# Substitutions in a nanobody against DNA polymerase III subunit chi

The target was the chi subunit of DNA polymerase III from Gammaproteobacteria, and the binder was a 126-residue nanobody. Both chains are numbered sequentially.

Target: MTRIDFYLLSSKHANASERTACRLAEKAYNLRHAIYIHTGSQQRTAQMDNLLWTFRDGSFIPHQMHGQDESHNSPVIIGHQTSPDEELTTHHQLLINLDQTVPSFFSRFERVAEIVSADEQQRQAARERFRFYRERGYELETHELAG

Starting nanobody: QVQLVESGGGLVQAGDSLRLSCAASGRTFKRYFDGWFRQALGKEREFVAVITSRGGRTYYTDSVKGRFTISRDNAKNTVYLQMNSLKPEDTAVYYCARREVTYIPSTGRYDLGEYWGQGTQVTVSS

The two are predicted to dock like this:
Amino acid sequence: MTRIDFYLLSSKHANASERTACRLAEKAYNLRHAIYIHTGSQQRTAQMDNLLWTFRDGSFIPHQMHGQDESHNSPVIIGHQTSPDEELTTHHQLLINLDQTVPSFFSRFERVAEIVSADEQQRQAARERFRFYRERGYELETHELAG
Amino acid sequence: QVQLVESGGGLVQAGDSLRLSCAASGRTFKRYFDGWFRQALGKEREFVAVITSRGGRTYYTDSVKGRFTISRDNAKNTVYLQMNSLKPEDTAVYYCARREVTYIPSTGRYDLGEYWGQGTQVTVSS
């Protein structure tokens, strides 16, 4: 059954959510997990793709955007899909959600990390996502991070 | 398994160019990424550039975009870093690195390999 972790950030820095996603992805990657980072747009997907190379000095996490022309999947895939496909069949351990809504295919993952910025509008959207999971009986934990 | 040997470092003046080479020995059928990193005196190692195993995609840190170019010659199993318009802040030991990745369907996990060269010094004087 999918486990849901909410990460509440106190930092108001513009990239706080994206950098937190990178740190969570690095942690899971070091455990040899397959990770999907769900953004909300092509622009955010491209930004995350670049940031994952540069967010920390010495970072060397193999990753790709969804649909890149490679013969093998990377351990981290970044995308903004509205539905699952064959490329994600191997990426079922961790979904990192940077979008305002819950992806329809979240339940294919063992774990979902919901990133919540300090922005009040984004916190309101996150309360809706929290309610969505709670109403469906998923195990929920909340973590407060300085950001 | 895989050994990486850098060459091409040296002392140059600001505005000069250098080309670093990273020769890889050993055969692999795994997916991998080759990269260049650098470490200035008293600082942590930082990402410079990365290229995929078939040379299809490249990525650069912001401070080198437009000046440095990473490339690969697969016949020679060699990765290059062409460094143009060098600046004193580019002074560092430059390391070649390879990250190998293999997906294991039975466990849903990845097997990881990581290899580093010994480094080559690049010094850019005013």
């Amino acid at each position: 059954m999918t486990r849901i972790d909410f990460y509440l950030l106190s930092s108001k820095h513009a990239n706080a959510s994206e950098r937190t996603a990178c740190r969570l992805a690095e942690k899971a990657y070091n455990l040899r997990h397959a990770i999907y980072i769900h953004t909300g747009s092509q622009q955010r997907t491209a930004q995350m793709d670049n940031l994952l190379w540069t967010f920390r000095d010495g970072s060397f996490i193999p990753h790709q955007m969804h649909g890149q022309d490679e013969s093998h999947n990377s351990p981290v895939i970044i995308g903004h899909q509205t539905s699952p496909d064959e490329e994600l069949t191997t990426h079922h351990q961790l979904l990192i959600n940077l979008d305002q809504t819950v992806p329809s295919f979240f339940s294919r993952f063992e774990r979902v990390a919901e990133i919540v910025s300090a922005d009040e509008q984004q916190r309101q959207a996150a309360r809706e996502r929290f309610r969505f999971y709670r109403e469906r009986g998923y195990e929920l934990e909340t973590h407060e991070l300085a950001g | 398994q895989v050994q990486l040997v850098e060459s091409g470092g040296g002392l140059v003046q600001a505005g000069d160019s250098l080309r670093l080479s990273c020769a890889a020995s050993g055969r692999t059928f795994k997916r991998y990424f080759d990269g260049w990193f650098r470490q200035a005196l008293g600082k942590e190692r930082e990402f410079v550039a990365v290229i995929t195993s078939r040379g299809g995609r490249t990525y650069y840190t912001d401070s080198v975009k437009g000046r440095f170019t990473i490339s690969r010659d697969n016949a020679k199993n060699t990765v290059y870093l062409q460094m143009n318009s060098l600046k004193p802040e580019d002074t560092a030991v430059y390391y070649c690195a390879r990250r190998e990745v293999t997906y294991i369907p039975s466990t849903g996990r990845y097997d990881l390999g990581e290899y580093w060269g010994q480094g080559t010094q690049v010094t850019v004087s005013s």

All structures and effects on binding here were computed from predicted interfaces, and none was measured.

In the starting design, nanobody F33, F37, F47, V50, Y59, A97, R99 and V101 covered a largely nonpolar target patch around W53, F60 and P62. In the CDR3 loop, Y110 lay against target A34, S74 and P75, its backbone hydrogen-bonded to that of target R32. Nanobody R31 and D111 formed salt bridges with target E70 and R32, respectively.

Each step modified the incumbent, the best design so far, and its substitutions were kept only if it scored above that design.

## Step 1: Positions 33, 108 and 110

Changing F to R at position 33, G to Y at 108 and Y to W at 110 was predicted to make binding far worse. No reliable pose emerged. Burying a charge where F33 had met target W53, F60 and P62 is a plausible but unisolated cause.

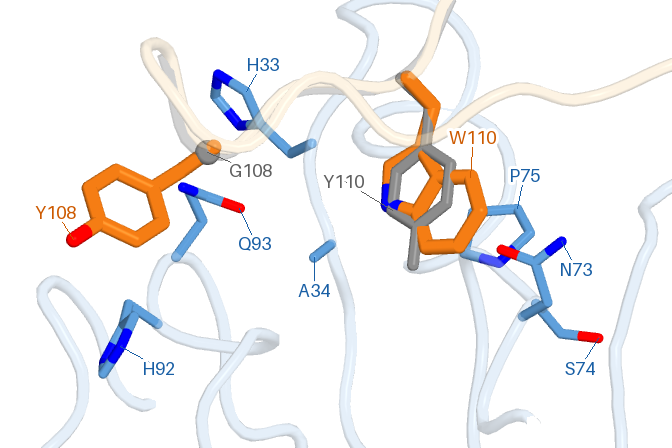
Y to W at 110 and G to Y at 108 near target A34, P75 and Q93, with old side chains gray, new ones orange and target residues blue. The close-ups each come from a single predicted structure, whose polar contacts are dashed; the description keeps to bonds found in a majority of the models.

## Step 2: Positions 59, 99 and 108

With Y to E at position 59, R to F at 99 and G to I at 108, the design scored far below the incumbent. Its placement was uncertain. Glutamate may have been repelled by target D49, formerly Y59's partner, and phenylalanine could not reproduce R99's hydrogen bond to target Y29.

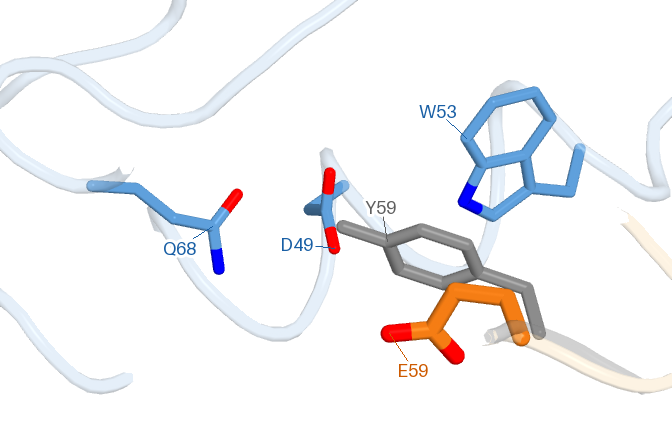
Y to E at 59 near target D49 and W53.

## Step 3: Position 33

F to Y at position 33 left predicted binding about the same. The ring still rested on target W53, F60 and P62, and tyrosine added a hydrogen bond to target S74. That bond may only have repaid the cost of taking a hydroxyl out of water.

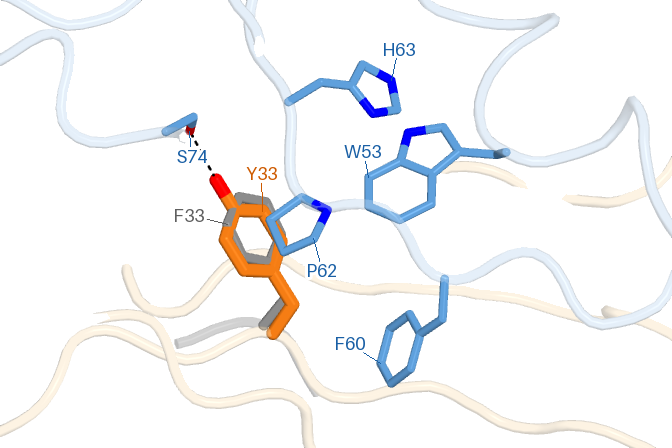
F to Y at 33 beside target W53, F60, P62 and S74.

## Step 4: Positions 31, 33 and 97

R to Q at position 31, F to H at 33 and A to L at 97 together scored below the incumbent. Q31 lacked arginine's links to target Q64 and E70. H33 and L97 kept their predecessors' partners, though the more polar histidine may have suited the greasy patch less well.

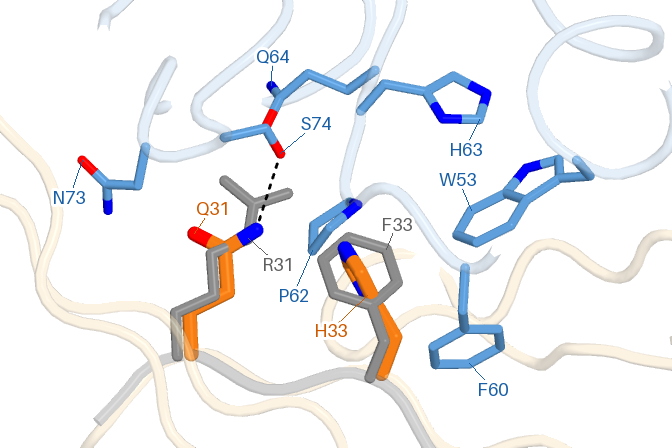
F to H at 33 and R to Q at 31 near target F60, Q64 and S74.

## Step 5: Position 103

Y to F at position 103 scored level with the incumbent. Either ring leaned on target T90, suggesting that the hydroxyl contributed little.

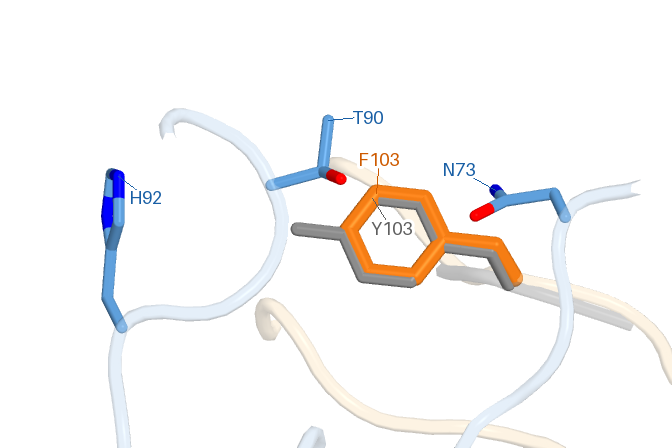
Y to F at 103 beside target T90.

## Step 6: Positions 50, 103 and 110

A design with V to L at position 50, Y to S at 103 and Y to L at 110 was predicted to bind worse. L50 reached target F60, but nanobody F33 lost that contact. S103 left target T90, and L110 gave up target A34 and S74, so the smaller side chains probably covered too little surface.

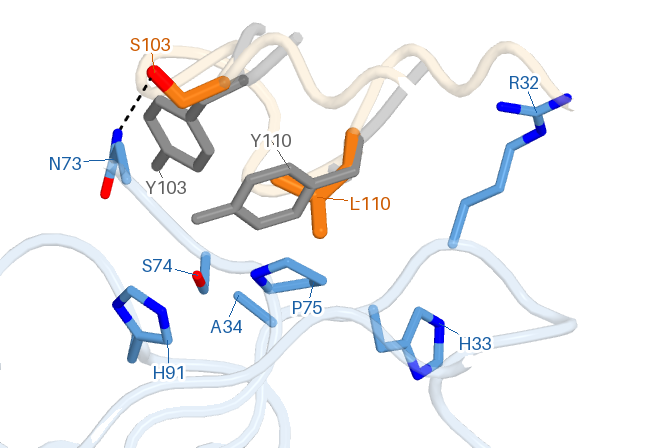
Y to L at 110 and Y to S at 103 near target A34, N73 and P75.

## Step 7: Positions 35, 59 and 112

Combining G to F at position 35, Y to M at 59 and L to G at 112 scored far below the incumbent. No dependable pose was found. G35 had grazed target F60, perhaps leaving no room for a ring, while G112 discarded the side chain that had touched target Y29 and R32.

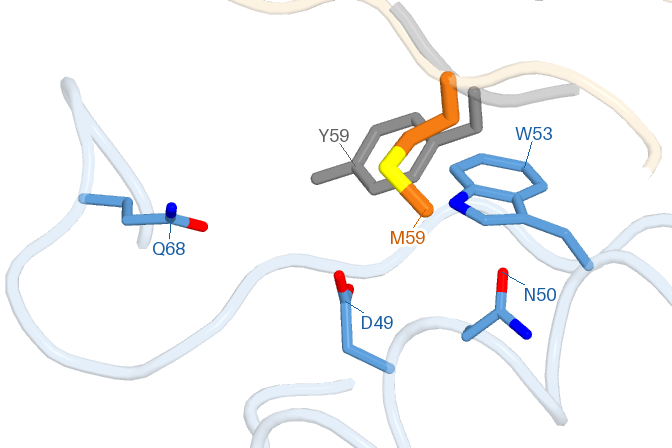
Y to M at 59 near target D49 and W53.

## Step 8: Positions 50, 57 and 99

V to M at position 50, R to N at 57 and R to K at 99 made little difference to predicted binding. M50 stayed on target W53, while N57 only brushed target Q68, which arginine had lain against. Lysine, also a donor, preserved the hydrogen bond to target Y29.

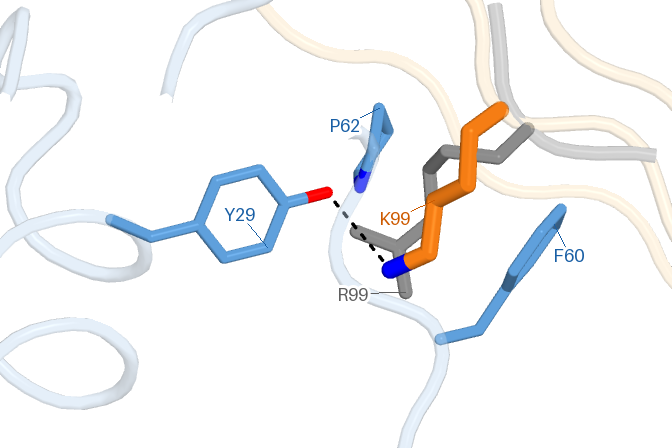
R to K at 99 beside target Y29, F60 and P62.

## Step 9: Positions 35, 50 and 110

After G to Q at position 35, V to T at 50 and Y to T at 110, the nanobody was predicted to bind far worse. Its pose was unresolved. Crowding at 35, a polar group beside target W53 and loss of the ring at 110 could each have contributed.

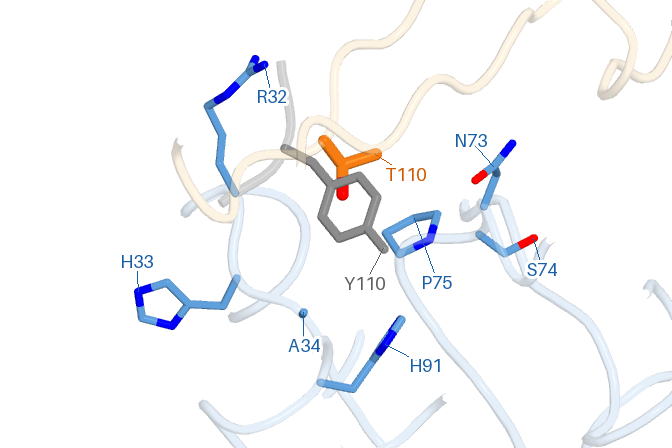
Y to T at 110 near target A34, S74 and P75.

## Step 10: Positions 99, 103 and 108

R to W at position 99, Y to Q at 103 and G to Q at 108 scored below the incumbent. W99 retained target F60 and P62 but lost the hydrogen bond to Y29. Q103 stayed on target T90, and Q108 bonded to target H92 in place of Q93. Nanobody Y110 lost its backbone pairing with target R32, suggesting a disturbed loop.

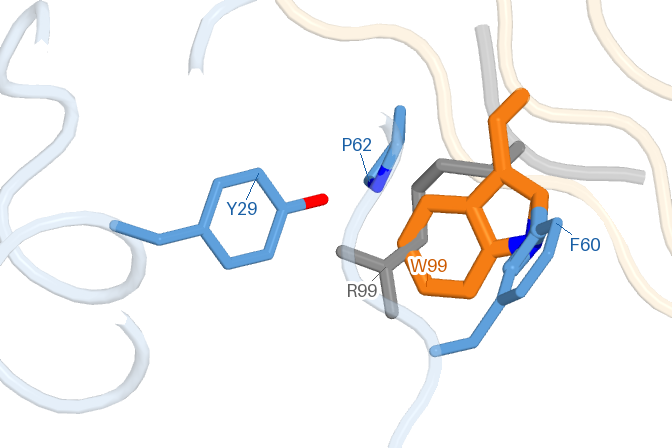
R to W at 99 beside target Y29, F60 and P62.

## Step 11: Positions 31, 109 and 110

Substituting R to S at position 31, R to Q at 109 and Y to L at 110 weakened predicted binding. S31 lost the links to target Q64, E70 and S74, and Q109 had no lasting partner. L110 touched target H33, A34 and P75 but no longer bonded to R32 or S74. These losses could not be weighed separately.

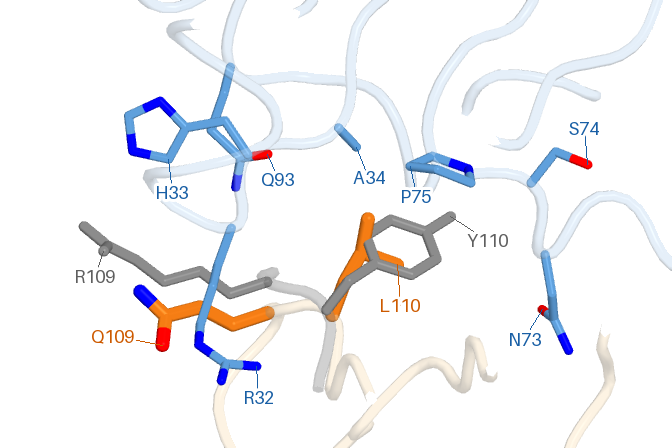
Y to L at 110 and R to Q at 109 near target R32, A34 and P75.

## Step 12: Positions 99, 110 and 111

R to Q at position 99, Y to W at 110 and D to E at 111 scored above the incumbent and replaced it. Q99 kept the hydrogen bond to target Y29 and added one to the F60 backbone. The broader W110 held its backbone pairing with target R32 and reached target N73. Together these gains may have outweighed E111's loss of the R32 salt bridge. W110 was therefore unlikely to explain step 1 alone.

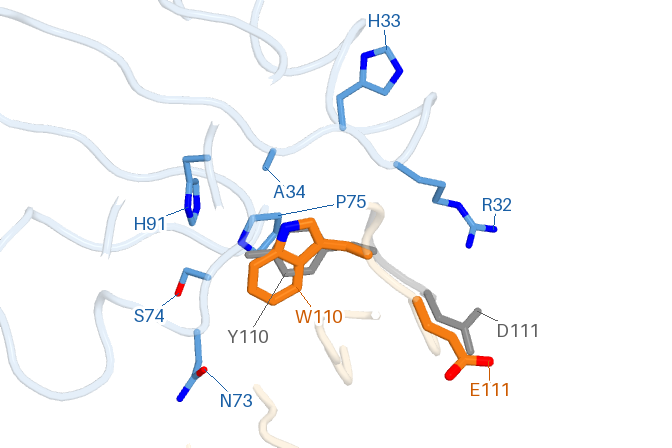
Y to W at 110 and D to E at 111 near target R32, N73 and P75.

## Step 13: Position 54

Predicted binding hardly moved with R to L at position 54, in CDR2. Arginine had lacked a steady partner, whereas leucine touched target E70. Nanobody R57 meanwhile lost a salt bridge to target D49, possibly offsetting any gain.

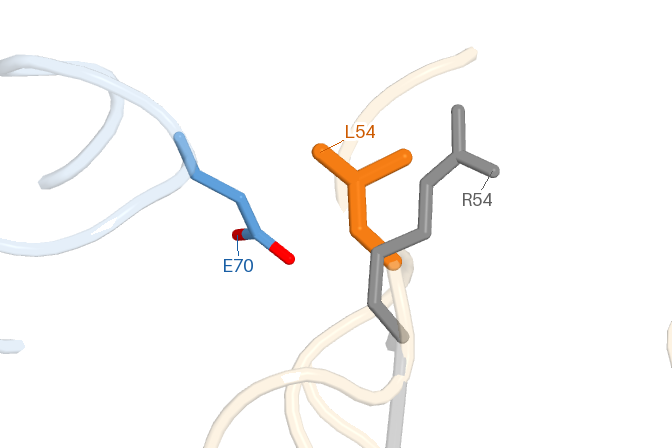
R to L at 54 beside target E70.

## Step 14: Position 108

G to L at position 108 scored on a par with the incumbent. Leucine added contact with target H92 and kept the backbone hydrogen bond to target Q93, so glycine appeared dispensable here.

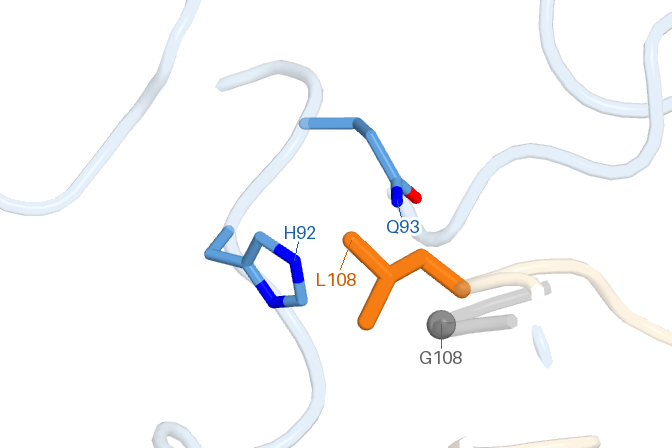
G to L at 108 beside target H92 and Q93.

## Step 15: Positions 31, 33 and 112

R to N at position 31, F to Y at 33 and L to I at 112 left predicted binding essentially unchanged. In this incumbent, R31 had merely rested on target N73, and N31 added a bond to its backbone. Y33 bonded to target H63 and S74, while I112 kept leucine's partners. The extra hydrogen bonds brought no evident benefit.

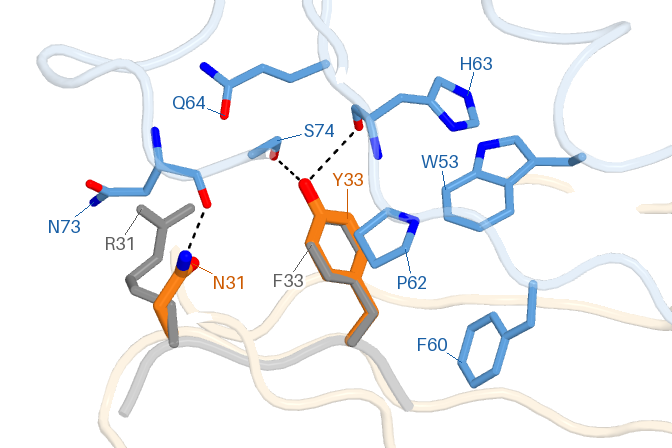
F to Y at 33 and R to N at 31 near target H63, N73 and S74.

## Step 16: Positions 50, 52 and 59

The nanobody was predicted to bind worse with V to Y at position 50, T to N at 52 and Y to H at 59. H59 traded target D49 for N50, and N52 only skimmed target D69. Y50 stayed on target W53, but its bulk may explain why nanobody F33 and F47 lost target W53 and T54, respectively.

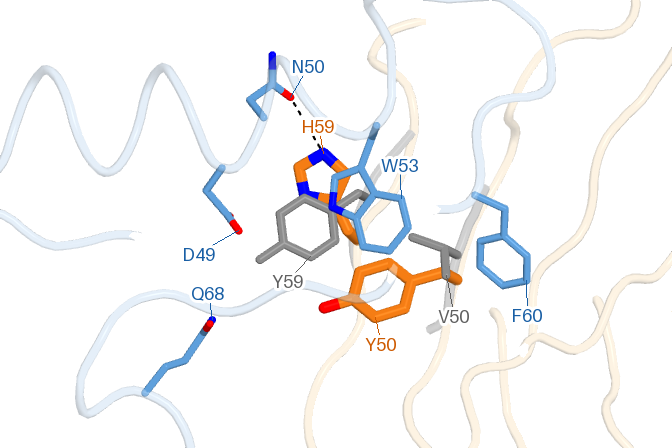
Y to H at 59 and V to Y at 50 near target D49, N50 and W53.

## Step 17: Positions 31, 54 and 109

R to N at position 31, R to S at 54 and R to L at 109 scored above the incumbent and were kept. N31 again bonded to the target N73 backbone, and S54 grazed target D69. L109 settled against target R32, which arginine had only brushed, and nanobody R57 gained a hydrogen bond to target Q68. Removing a like charge beside target R32 may have helped, but no substitution was isolated.

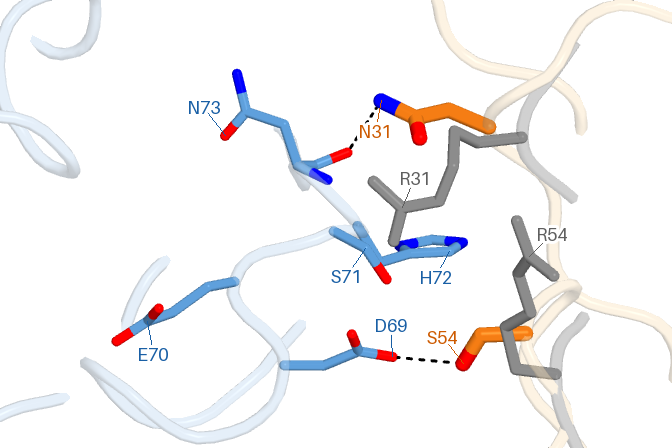
R to N at 31 and R to S at 54 near target D69 and N73.

## Step 18: Position 52

With T to R at position 52, the design was predicted to bind better and became the incumbent. Threonine had scarcely reached target D69 and H72. Arginine formed a salt bridge with target D69 and a hydrogen bond to target Q64, while nanobody R57 bonded to the target Q68 backbone. Length and positive charge probably suited this acidic loop.

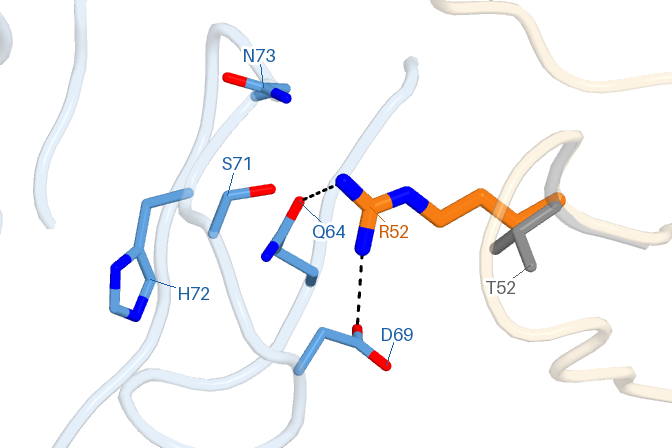
T to R at 52 beside target Q64 and D69.

## The final design

The best design combined the substitutions from steps 12, 17 and 18. It scored far above the start, with a confidently predicted interface.

Final nanobody: QVQLVESGGGLVQAGDSLRLSCAASGRTFKNYFDGWFRQALGKEREFVAVIRSSGGRTYYTDSVKGRFTISRDNAKNTVYLQMNSLKPEDTAVYYCARQEVTYIPSTGLWELGEYWGQGTQVTVSS

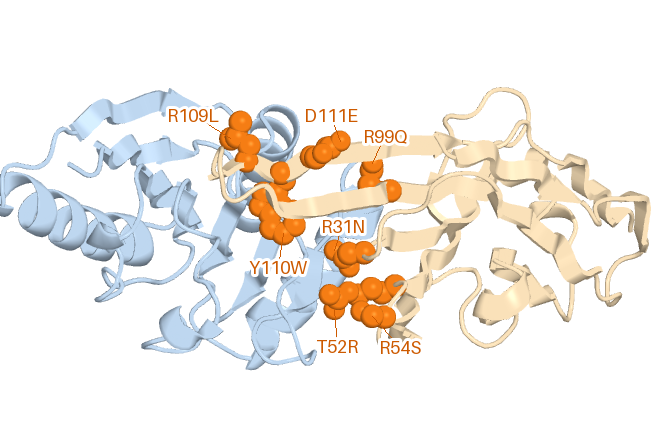
The final complex, with the target pale blue, the nanobody pale orange and side chains that differ from the start as orange spheres.

## What this target wants

The predictions favored a nonpolar center over target W53, F60 and P62: F or Y at nanobody position 33, supported by F37, F47, Y59 and a moderately sized residue at 50. Position 99 suited a flexible donor to target Y29, with glutamine also reaching the F60 backbone. Position 110 suited a large aromatic against target A34 and P75, with its backbone paired to target R32.

At the rim, the predictions favored arginine at 52 facing target D69, the only gain traced to a single substitution. Asparagine at 31 and leucine at 109 belonged to a favorable combination, while 54, 103 and 108 tolerated some variation.

The predictions argued against enlarging G35, shrinking 110, replacing Y59, placing charge at 33 or putting aromatics at 50 or 99. Each was tested only alongside other substitutions, so these cautions remain inferences.